Q: A glycine, with no side chain to cover its backbone, lies among hydrophobic residues at the site on this target, an anti-sigma factor antagonist from Armatimonadota.

The target sequence is: MNAAQLTVNNRPTDKGALIEAVGEVDLTTVGQLREPVLEAVNNGSKSAVIVDLSRVDFIDSAGLALLVEARKRLAPDARPLHILLTPGRQPERVLRLGRFDTIMNLAYDFADIA

The starting binder is this nanobody: QVQLVESGGGPVEAGGSLRLSCAASGRTFSSYPTAWFRQAPGKEREFLSVLFPLPDYTSIADSVKGRFTMSRDPAKITVYLQMNGLKPEDTAVYYCAALDLRSVPSYDWESPPTDWGQGTQVTVSS

Here is the predicted structure of the unmutated complex.
């Protein structure tokens, strides 16, 4: 039974592929995020991938593993990975604790993504 | 709550090495991210490193990168902090903490876990 706790939309932008998530990312929901993220990683030749977690309430290790995998796949082509966050929410706190800012780009407003 | 016990500290000469241990009871420890912190006299607590058991990922603070490394034993019940090239400024009490991702403390450490253990003292002489 799918908990239906995560909604994911993806669309192209002039800054790269944008994957927007709302809800919780955990072992039971991460598959819904994984598919569009990996599609953007695998199908873009030079564009950035932007994962919008600003409306995500919770991310666990399964979600973090997906972000690390995406980063590893983008690195050979020097394609940026941007993570949109809301300050003080759980995903931002977890990513800062893990020093994910040292391997991917954390942003707080889409307008600030280069 | 996971009960953690730090060990392996002690006096060491500058340039030396120590390996700190963080041990816990119970199965829930093996699934929690584990972090190391230190606090020198009169200073704020400083984040050093974190290990996520999945995706088996570690991150080390810039201030100690290249000198400190984190690891886990094969049984995943003990986490280590290997400290090489120790300097007098590394003198501090070292703490480990298991992190509940739903309750992750602020990155700026304004609200650290209230049930930290006693820590293990590292004293580096010149």
């Amino acid at each position: 039974m799918n908990a239906a706790q995560l909604t994911v939309n993806n669309r192209p932008t002039d800054k790269g592929a944008l994957i927007e998530a709302v809800g919780e990312v955990d072992l039971t929901t991460v598959g819904q995020l994984r598919e569009p993220v990996l599609e953007a990683v695998n199908n873009g030749s030079k564009s950035a991938v932007i994962v919008d977690l600003s409306r995500v309430d919770f991310i666990d290790s399964a979600g973090l593993a997906l972000l690390v995998e995406a980063r590893k796949r983008l690195a050979p082509d020097a394609r940026p990975l941007h993570i949109l966050l809301t300050p003080g929410r759980q995903p931002e706190r977890v990513l800062r604790l893990g020093r994910f800012d040292t391997i991917m780009n954390l942003a707080y407003d889409f307008a600030d993504i280069a | 709550q996971v009960q953690l016990v730090e060990s392996g500290g002690g006096p060491v000469e500058a340039g030396g090495s120590l390996r700190l241990s963080c041990a816990a009871s119970g199965r829930t420890f093996s699934s929690y991210p584990t972090a190391w912190f230190r606090q020198a006299p009169g200073k704020e607590r400083e984040f050093l490193s974190v290990l996520f058991p999945l995706p088996d990922y570690t991150s080390i603070a810039d201030s100690v990168k290249g000198r400190f490394t984190m690891s886990r034993d094969p049984a995943k019940i003990t986490v280590y902090l290997q400290m090489n090239g120790l300097k007098p400024e590394d003198t501090a009490v070292y703490y480990c903490a298991a992190l509940d991702l739903r309750s992750v403390p602020s990155y700026d450490w304004e609200s650290p876990p209230t049930d930290w253990g006693q820590g293990t003292q590292v004293t580096v002489s010149s």

How do they meet?

A: All structures here are predicted, and every verdict on binding is computed from their interfaces rather than measured. Numbering is sequential along each chain, not by an antibody scheme.

That glycine is the target's Gly98. The binder's CDR2 loop gathers around it: Val50 and Phe52 rest against it, while Tyr57 and Ser59 hydrogen-bond to its backbone. From CDR3, Leu101 lies against the target's Phe58, Asp60 and Val94, and Arg102 forms a salt bridge with the target's Glu24.

Q: What does L54K/P105D/S106T do?

A: The predicted effect is neutral, so the starting sequence remains the working design. In CDR2, Lys54 keeps the backbone hydrogen bond to the target's Ser61 but loses leucine's packing there. In CDR3, Asp105 gains a salt bridge with the target's Arg93, which proline only grazed, and position 106 still has no lasting partner. The gain and loss may cancel.

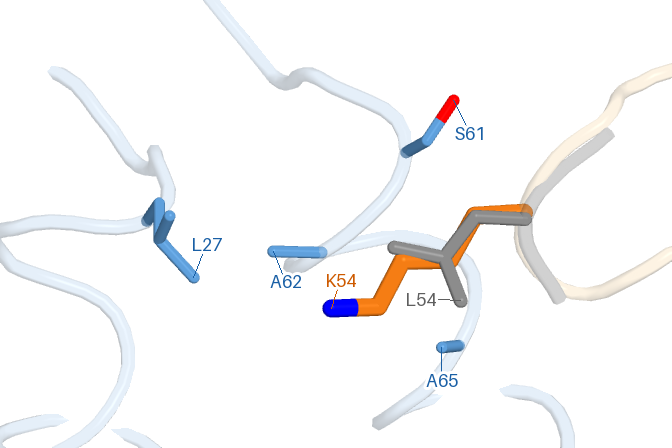
L54K, with the old side chain gray, the new one orange, and the target's Leu27, Ser61, Ala62 and Ala65 blue. Throughout, dashed lines are the polar contacts of just the one model drawn; some don't hold up in repeat predictions, and the text doesn't count them.

Q: And S59N/L99W/Y107W?

A: Its predicted effect is negative. Beforehand, the binder's Ser59 bonds to the target's Gly98, and CDR3's Leu99 and Tyr107 lean on the target's Leu97 and Arg96, respectively. The variant cannot be placed reliably, so its contacts are unknown. The bulky tryptophans may be hard to accommodate, but no edit is isolated.

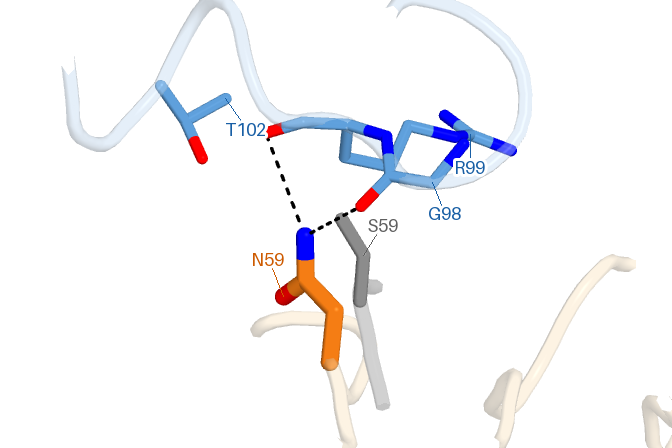
S59N beside the target's Gly98, Arg99 and Thr102.

Q: How does P55Q/R102K/S106R fare?

A: The predicted effect is negative here too. In the working design, CDR2's Pro55 sits against the target's Ala65 and Val68, and CDR3's Arg102 pairs with the target's Glu24. Polar glutamine may suit that nonpolar patch poorly, though without a dependable model of the complex this is conjecture.

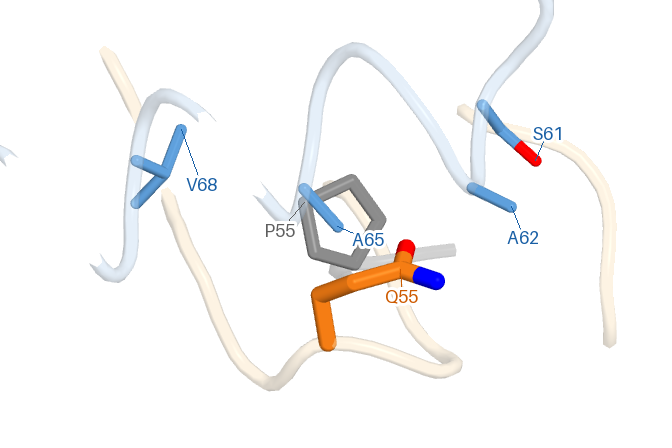
P55Q with the target's Ser61, Ala62, Ala65 and Val68.

Q: What about F52A/Y57W/S106Y?

A: This variant has a strongly negative predicted effect, and no trustworthy arrangement emerges. The binder's Phe52 ordinarily covers the target's Leu64, Val94 and Gly98, while its Tyr57 meets the target's Phe100 and Ile103. Alanine in place of the phenyl ring could leave a hydrophobic hollow unfilled, although the other edits cloud the attribution.

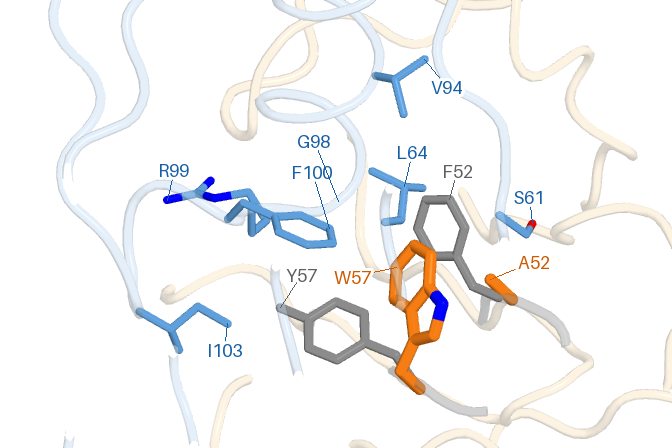
Y57W and F52A, laid onto the earlier design's pose, near the target's Leu64, Val94, Gly98 and Phe100.

Q: What comes of V50Y/Y57E?

A: A negative predicted effect, again with the binder's placement uncertain. Tyrosine may be too large where the binder's Val50 approaches the target's Gly98. Glutamate at binder position 57 would offer a charge, instead of an aromatic ring, to the target's nonpolar Phe100 and Ile103.

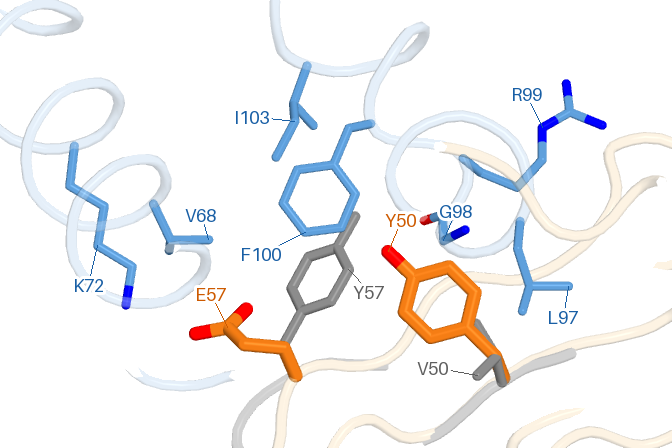
Y57E and V50Y, laid onto the earlier design's pose, near the target's Leu97, Gly98, Phe100 and Ile103.

Q: And Y57W alone?

A: The predicted effect is positive, and this becomes the working design. Like tyrosine, Trp57 hydrogen-bonds to the backbone of the target's Gly98 and lies against its Phe100 and Ile103. The binder's Phe52 now also reaches the target's Phe100, and its Leu54 the target's Ala65. The broader indole probably covers this hydrophobic surface better while still supplying a hydrogen-bond donor. That points to F52A or S106Y, or the combination, as the trouble in F52A/Y57W/S106Y.

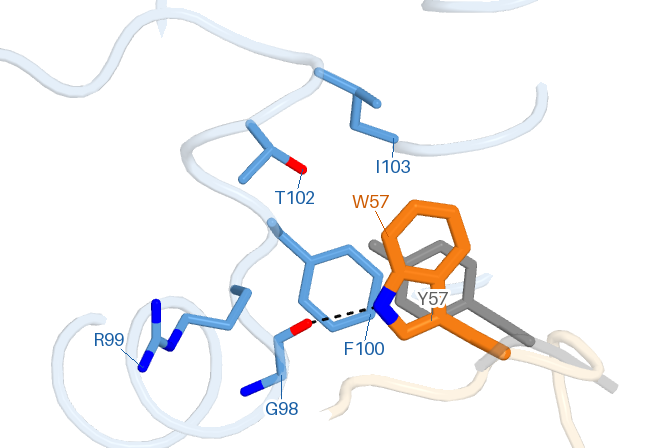
Y57W with the target's Gly98, Arg99, Phe100 and Ile103.

Q: With Trp57 in place, what does P55L/R102S do?

A: Its predicted effect is neutral, and neither edit is kept. Leu55 gives up proline's contact with the target's Val68 but reaches its Ser61 and Phe100. Ser102 stays against the target's Phe58 without the salt bridge, and the binder's Leu54 loses its hydrogen bond to the target's Ser61 and its contact with Ala65. Either the salt bridge matters little or the new packing compensates.

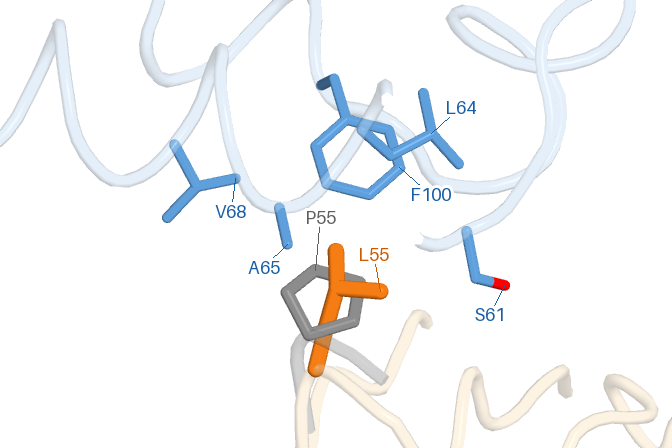
P55L among the target's Ser61, Leu64, Ala65, Val68 and Phe100.

Q: How about L54F/S59Q/V104D?

A: The predicted effect comes out negative. Phe54 only brushes the target's Ser61 and Ala65, without leucine's backbone hydrogen bond. Gln59 skims the target's Gly98 and Arg99, where serine sat closely. In CDR3, Asp104 loses valine's backbone bond to the target's Arg93 and forms no salt bridge instead. The loosening at every edited position probably outweighs a new contact between the binder's Trp57 and the target's Val68.

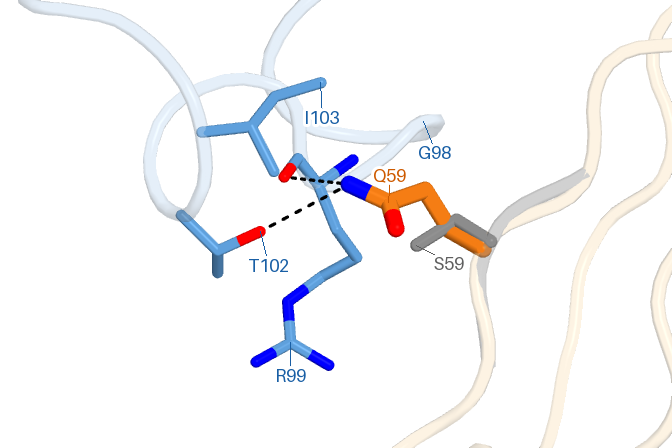
S59Q, with the old binder laid onto the new pose, by the target's Gly98, Arg99, Thr102 and Ile103.

Q: What happens with V50T/L99Y?

A: The predicted effect is strongly negative. The binder's Val50 and Leu99 only graze the target's Leu97, and their more polar replacements hold no lasting contact. Elsewhere, the binder's Ser59 leaves the target's Gly98 and Arg99, and the target's Ser61 bonds to the backbone of binder Ser30 instead of Leu54. Such light original contacts hardly explain so large a drop; these residues may help support the loops.

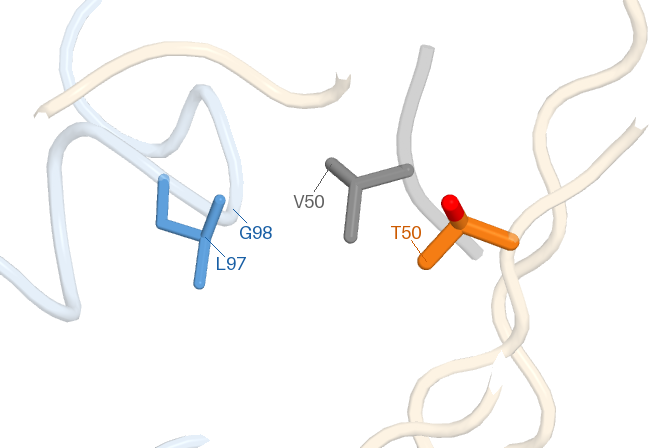
V50T next to the target's Leu97 and Gly98.

Q: And S106T by itself?

A: Neutral in its predicted effect, so the working design stands. Serine and threonine at this CDR3 position both just brush the target's Arg93, and the added methyl group finds no new partner.

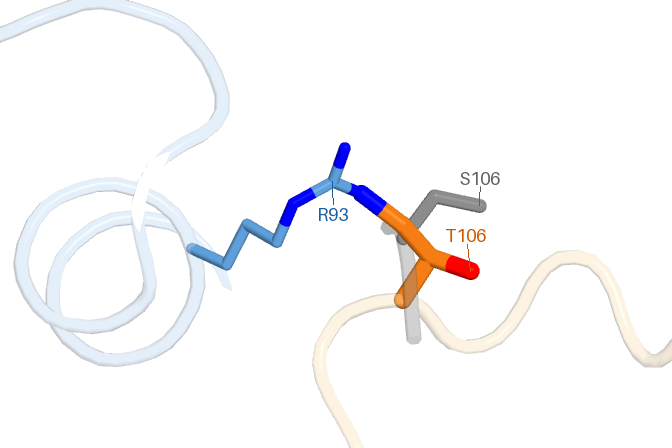
S106T beside the target's Arg93.

Q: What does F52Y/L54F/R102D give?

A: A strongly negative predicted effect, with no reliable complex to inspect. The binder's Phe52 is surrounded by the target's Leu64, Val94, Gly98 and Phe100, where an added hydroxyl could be costly to bury. Asp102 would face the target's Glu24 with a like charge, and Phe54 might disturb the backbone bond to the target's Ser61. Any of these could contribute.

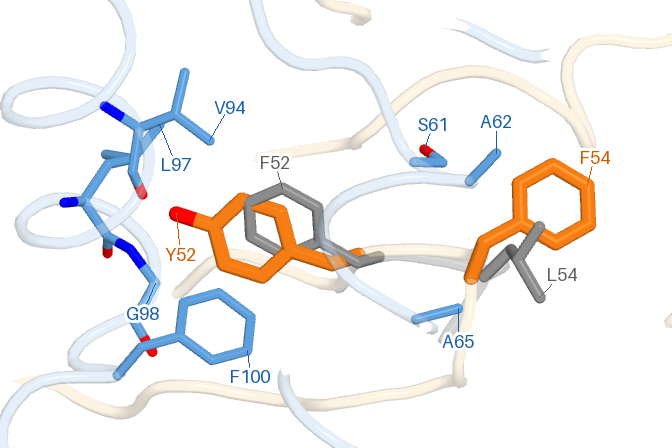
F52Y and L54F, laid onto the earlier design's pose, near the target's Ser61, Ala65, Val94 and Phe100.

Q: What about P55Y/R102Y?

A: For this pair the predicted effect is negative. Tyr55 hydrogen-bonds to the target's Glu69 but abandons proline's contacts with its Leu64 and Val68. Tyr102 stays on the target's Phe58 and trades the Glu24 salt bridge for a hydrogen bond. The binder's Leu54 also loses its backbone bond. The new polar contacts apparently fail to repay what is given up.

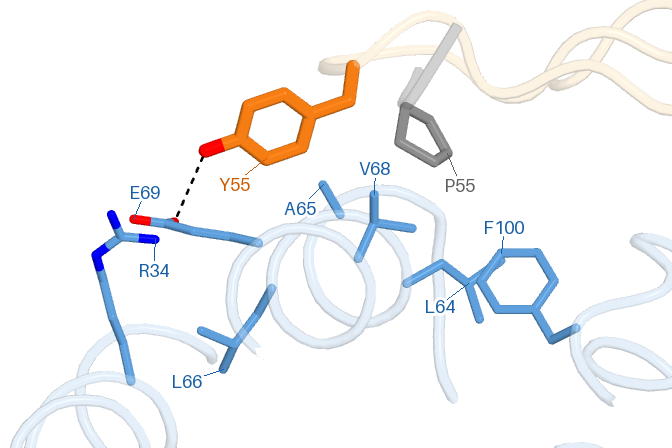
P55Y with the target's Leu64, Ala65, Val68 and Glu69.

Q: And P55A/S106T/Y107T?

A: The predicted effect is positive, and all three edits enter the working design. Ala55 retains contact with the target's Ala65 and Val68, and Thr106 settles against its Arg93. Binder position 107 has no steady partner before or after. The binder's Leu54 shifts from the target's Ala65 to Ala62, losing its backbone bond. A small nonpolar residue may suit this helix face, but the contacts do not clearly explain the gain, and S106T alone is neutral.

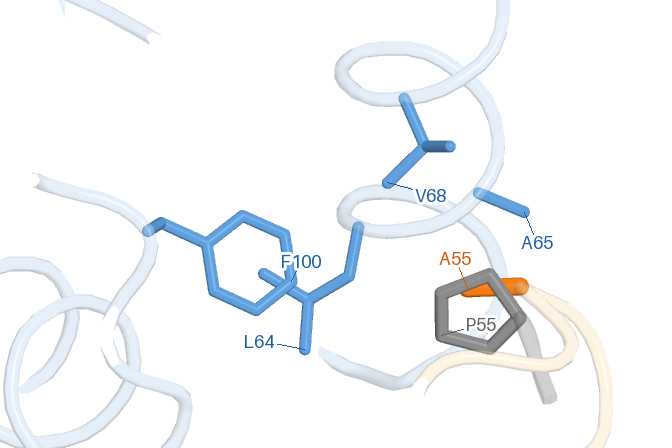
P55A with the target's Leu64, Ala65, Val68 and Phe100.

Q: From there, how does A55R/W57Q fare?

A: Its predicted effect is strongly negative. Arg55 leaves the target's Ala65 and Val68 and merely skims its Thr102 and Ile103. Gln57 loses both the bond to the target's Gly98 and the packing on its Phe100 and Ile103. Flexible polar side chains seem poor partners for this hydrophobic surface.

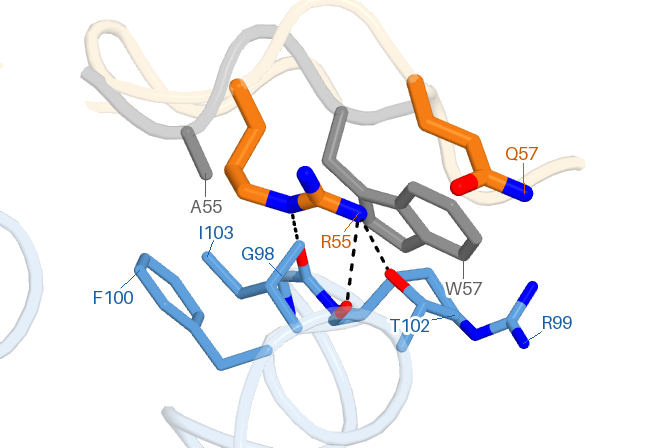
A55R and W57Q, with the old binder laid onto the new pose, near the target's Gly98, Arg99, Phe100 and Ile103.

Q: What of V50E/W57L/L101F?

A: Again the predicted effect is strongly negative, and the binder's position is unresolved. Leu57 has no side-chain donor for the target's Gly98, and Glu50 would bring a charge near the target's Leu97. Phenylalanine may crowd the spot where the binder's Leu101 meets the target's Phe58, Asp60 and Val94 and bonds through its backbone to the target's Gln90. These possibilities cannot be separated.

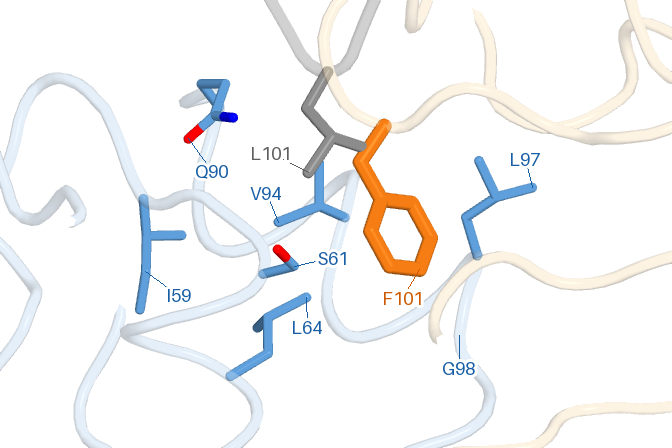
L101F among the target's Ile59, Leu64, Gln90 and Val94.

Q: And W57V/V104W?

A: The predicted effect is negative. Val57 touches the target's Val68 but loses tryptophan's hydrogen bond and its hydrophobic partners. Trp104 makes no lasting contact, whereas valine lay against the target's Arg93 and Leu97, with a backbone bond to the former. Hydrophobic character alone seems insufficient without the matching size and shape.

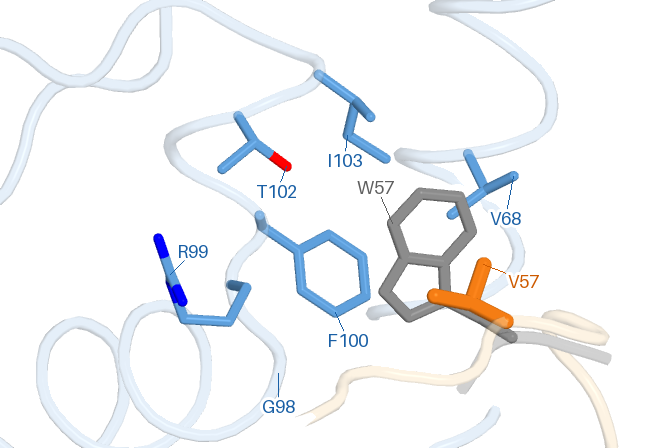
W57V with the target's Val68, Gly98, Phe100 and Ile103.

Q: What does P105T/T106S do?

A: It has a positive predicted effect and is carried forward, restoring the original serine at binder position 106. Thr105, like proline, only grazes the target's Arg93. Ser106 lightly touches the target's Arg93 and Leu97, where threonine sat more firmly on the arginine. The contacts do not account for the gain; replacing proline might let CDR3 relax.

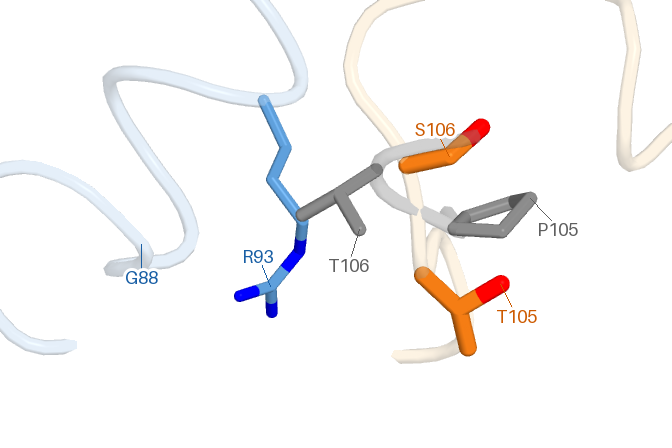
T106S and P105T near the target's Gly88 and Arg93.

Q: How about P33K/F52Y/A55Y?

A: The predicted effect is strongly negative, with no credible placement of the binder. Lys33 puts a long, charged side chain into CDR1, where proline just brushed the target's Ser61. The tyrosines add a hydroxyl where Phe52 meets the target's Leu64, Gly98 and Phe100, and bulk where Ala55 meets its Ala65 and Val68. Each tyrosine also appears in an earlier negative variant, which is suggestive, though neither is tested alone.

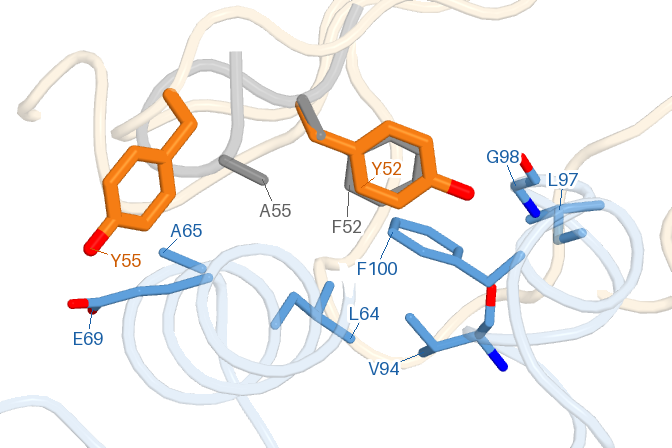
A55Y and F52Y, laid onto the earlier design's pose, near the target's Leu64, Ala65, Gly98 and Phe100.

Q: And P33A/S111D?

A: The predicted effect is positive, and both edits join the working design. Ala33 loses proline's faint touch on the target's Ser61, and CDR3 position 111 has no steady partner either way. The binder's Ser30 gains hydrogen bonds to the target's Asp60 and Ser61, and its Phe52 regains the target's Val94. Meanwhile, binder Ser31 loses a backbone bond to the target's Ser61, and binder Ala55 leaves the target's Val68. The benefit may be indirect, through a repositioned CDR1, but neither edit can take sole credit.

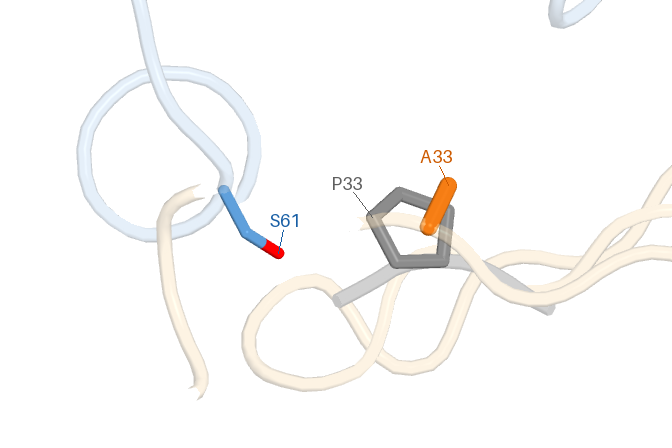
P33A beside the target's Ser61.

Q: Which design is best overall?

A: This working design, which carries P33A/P55A/Y57W/P105T/Y107T/S111D. Against the start, the predicted effect is strongly positive, and the interface is modelled with confidence.

Its sequence is: QVQLVESGGGPVEAGGSLRLSCAASGRTFSSYATAWFRQAPGKEREFLSVLFPLADWTSIADSVKGRFTMSRDPAKITVYLQMNGLKPEDTAVYYCAALDLRSVTSTDWEDPPTDWGQGTQVTVSS

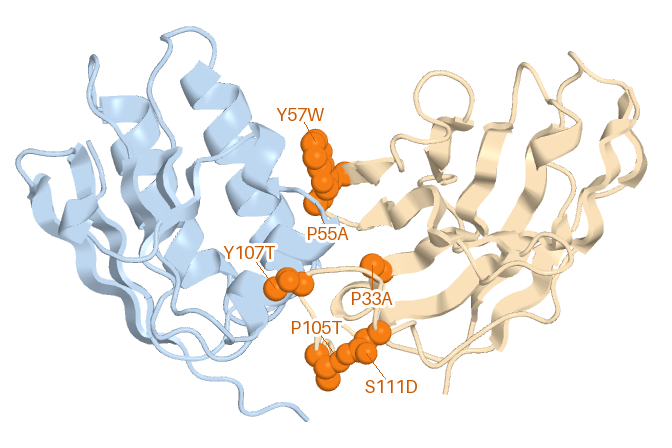
The whole final complex, with the target pale blue, the binder pale orange, and side chains that differ from the start as orange spheres.

Q: So what does this target want from a binder?

A: The predictions favor aromatic cover from CDR2 around the target's Gly98. The clearest case is tryptophan at binder position 57, which bonds to that glycine's backbone while covering the target's Phe100 and Ile103. Beside it they favor keeping Phe52, with a modest nonpolar residue such as alanine at 55 against the target's Leu64 and Ala65.

In CDR3, the favored design keeps aliphatic Leu101 and Val104, along with Trp109, on the target helix that runs from Gln90 to Leu97. The binder's Arg102 pairs with the target's Glu24, though serine is tolerated in one combination. At the edge, the binder's Ser30 and CDR2 backbone hydrogen-bond to the target's Ser61. Replacing binder prolines 33 and 105 accompanies gains, but not with every substitute.

The predictions lean against nonaromatic residues at binder position 57, alanine or tyrosine at 52, large polar residues at 55, and replacing Val50, Ser59, Leu99 or Val104. Those cautions all come from combined edits, so they are less certain than the preference for Trp57. Overall, the predictions favor preserving a close hydrophobic fit over adding polar contacts at its expense.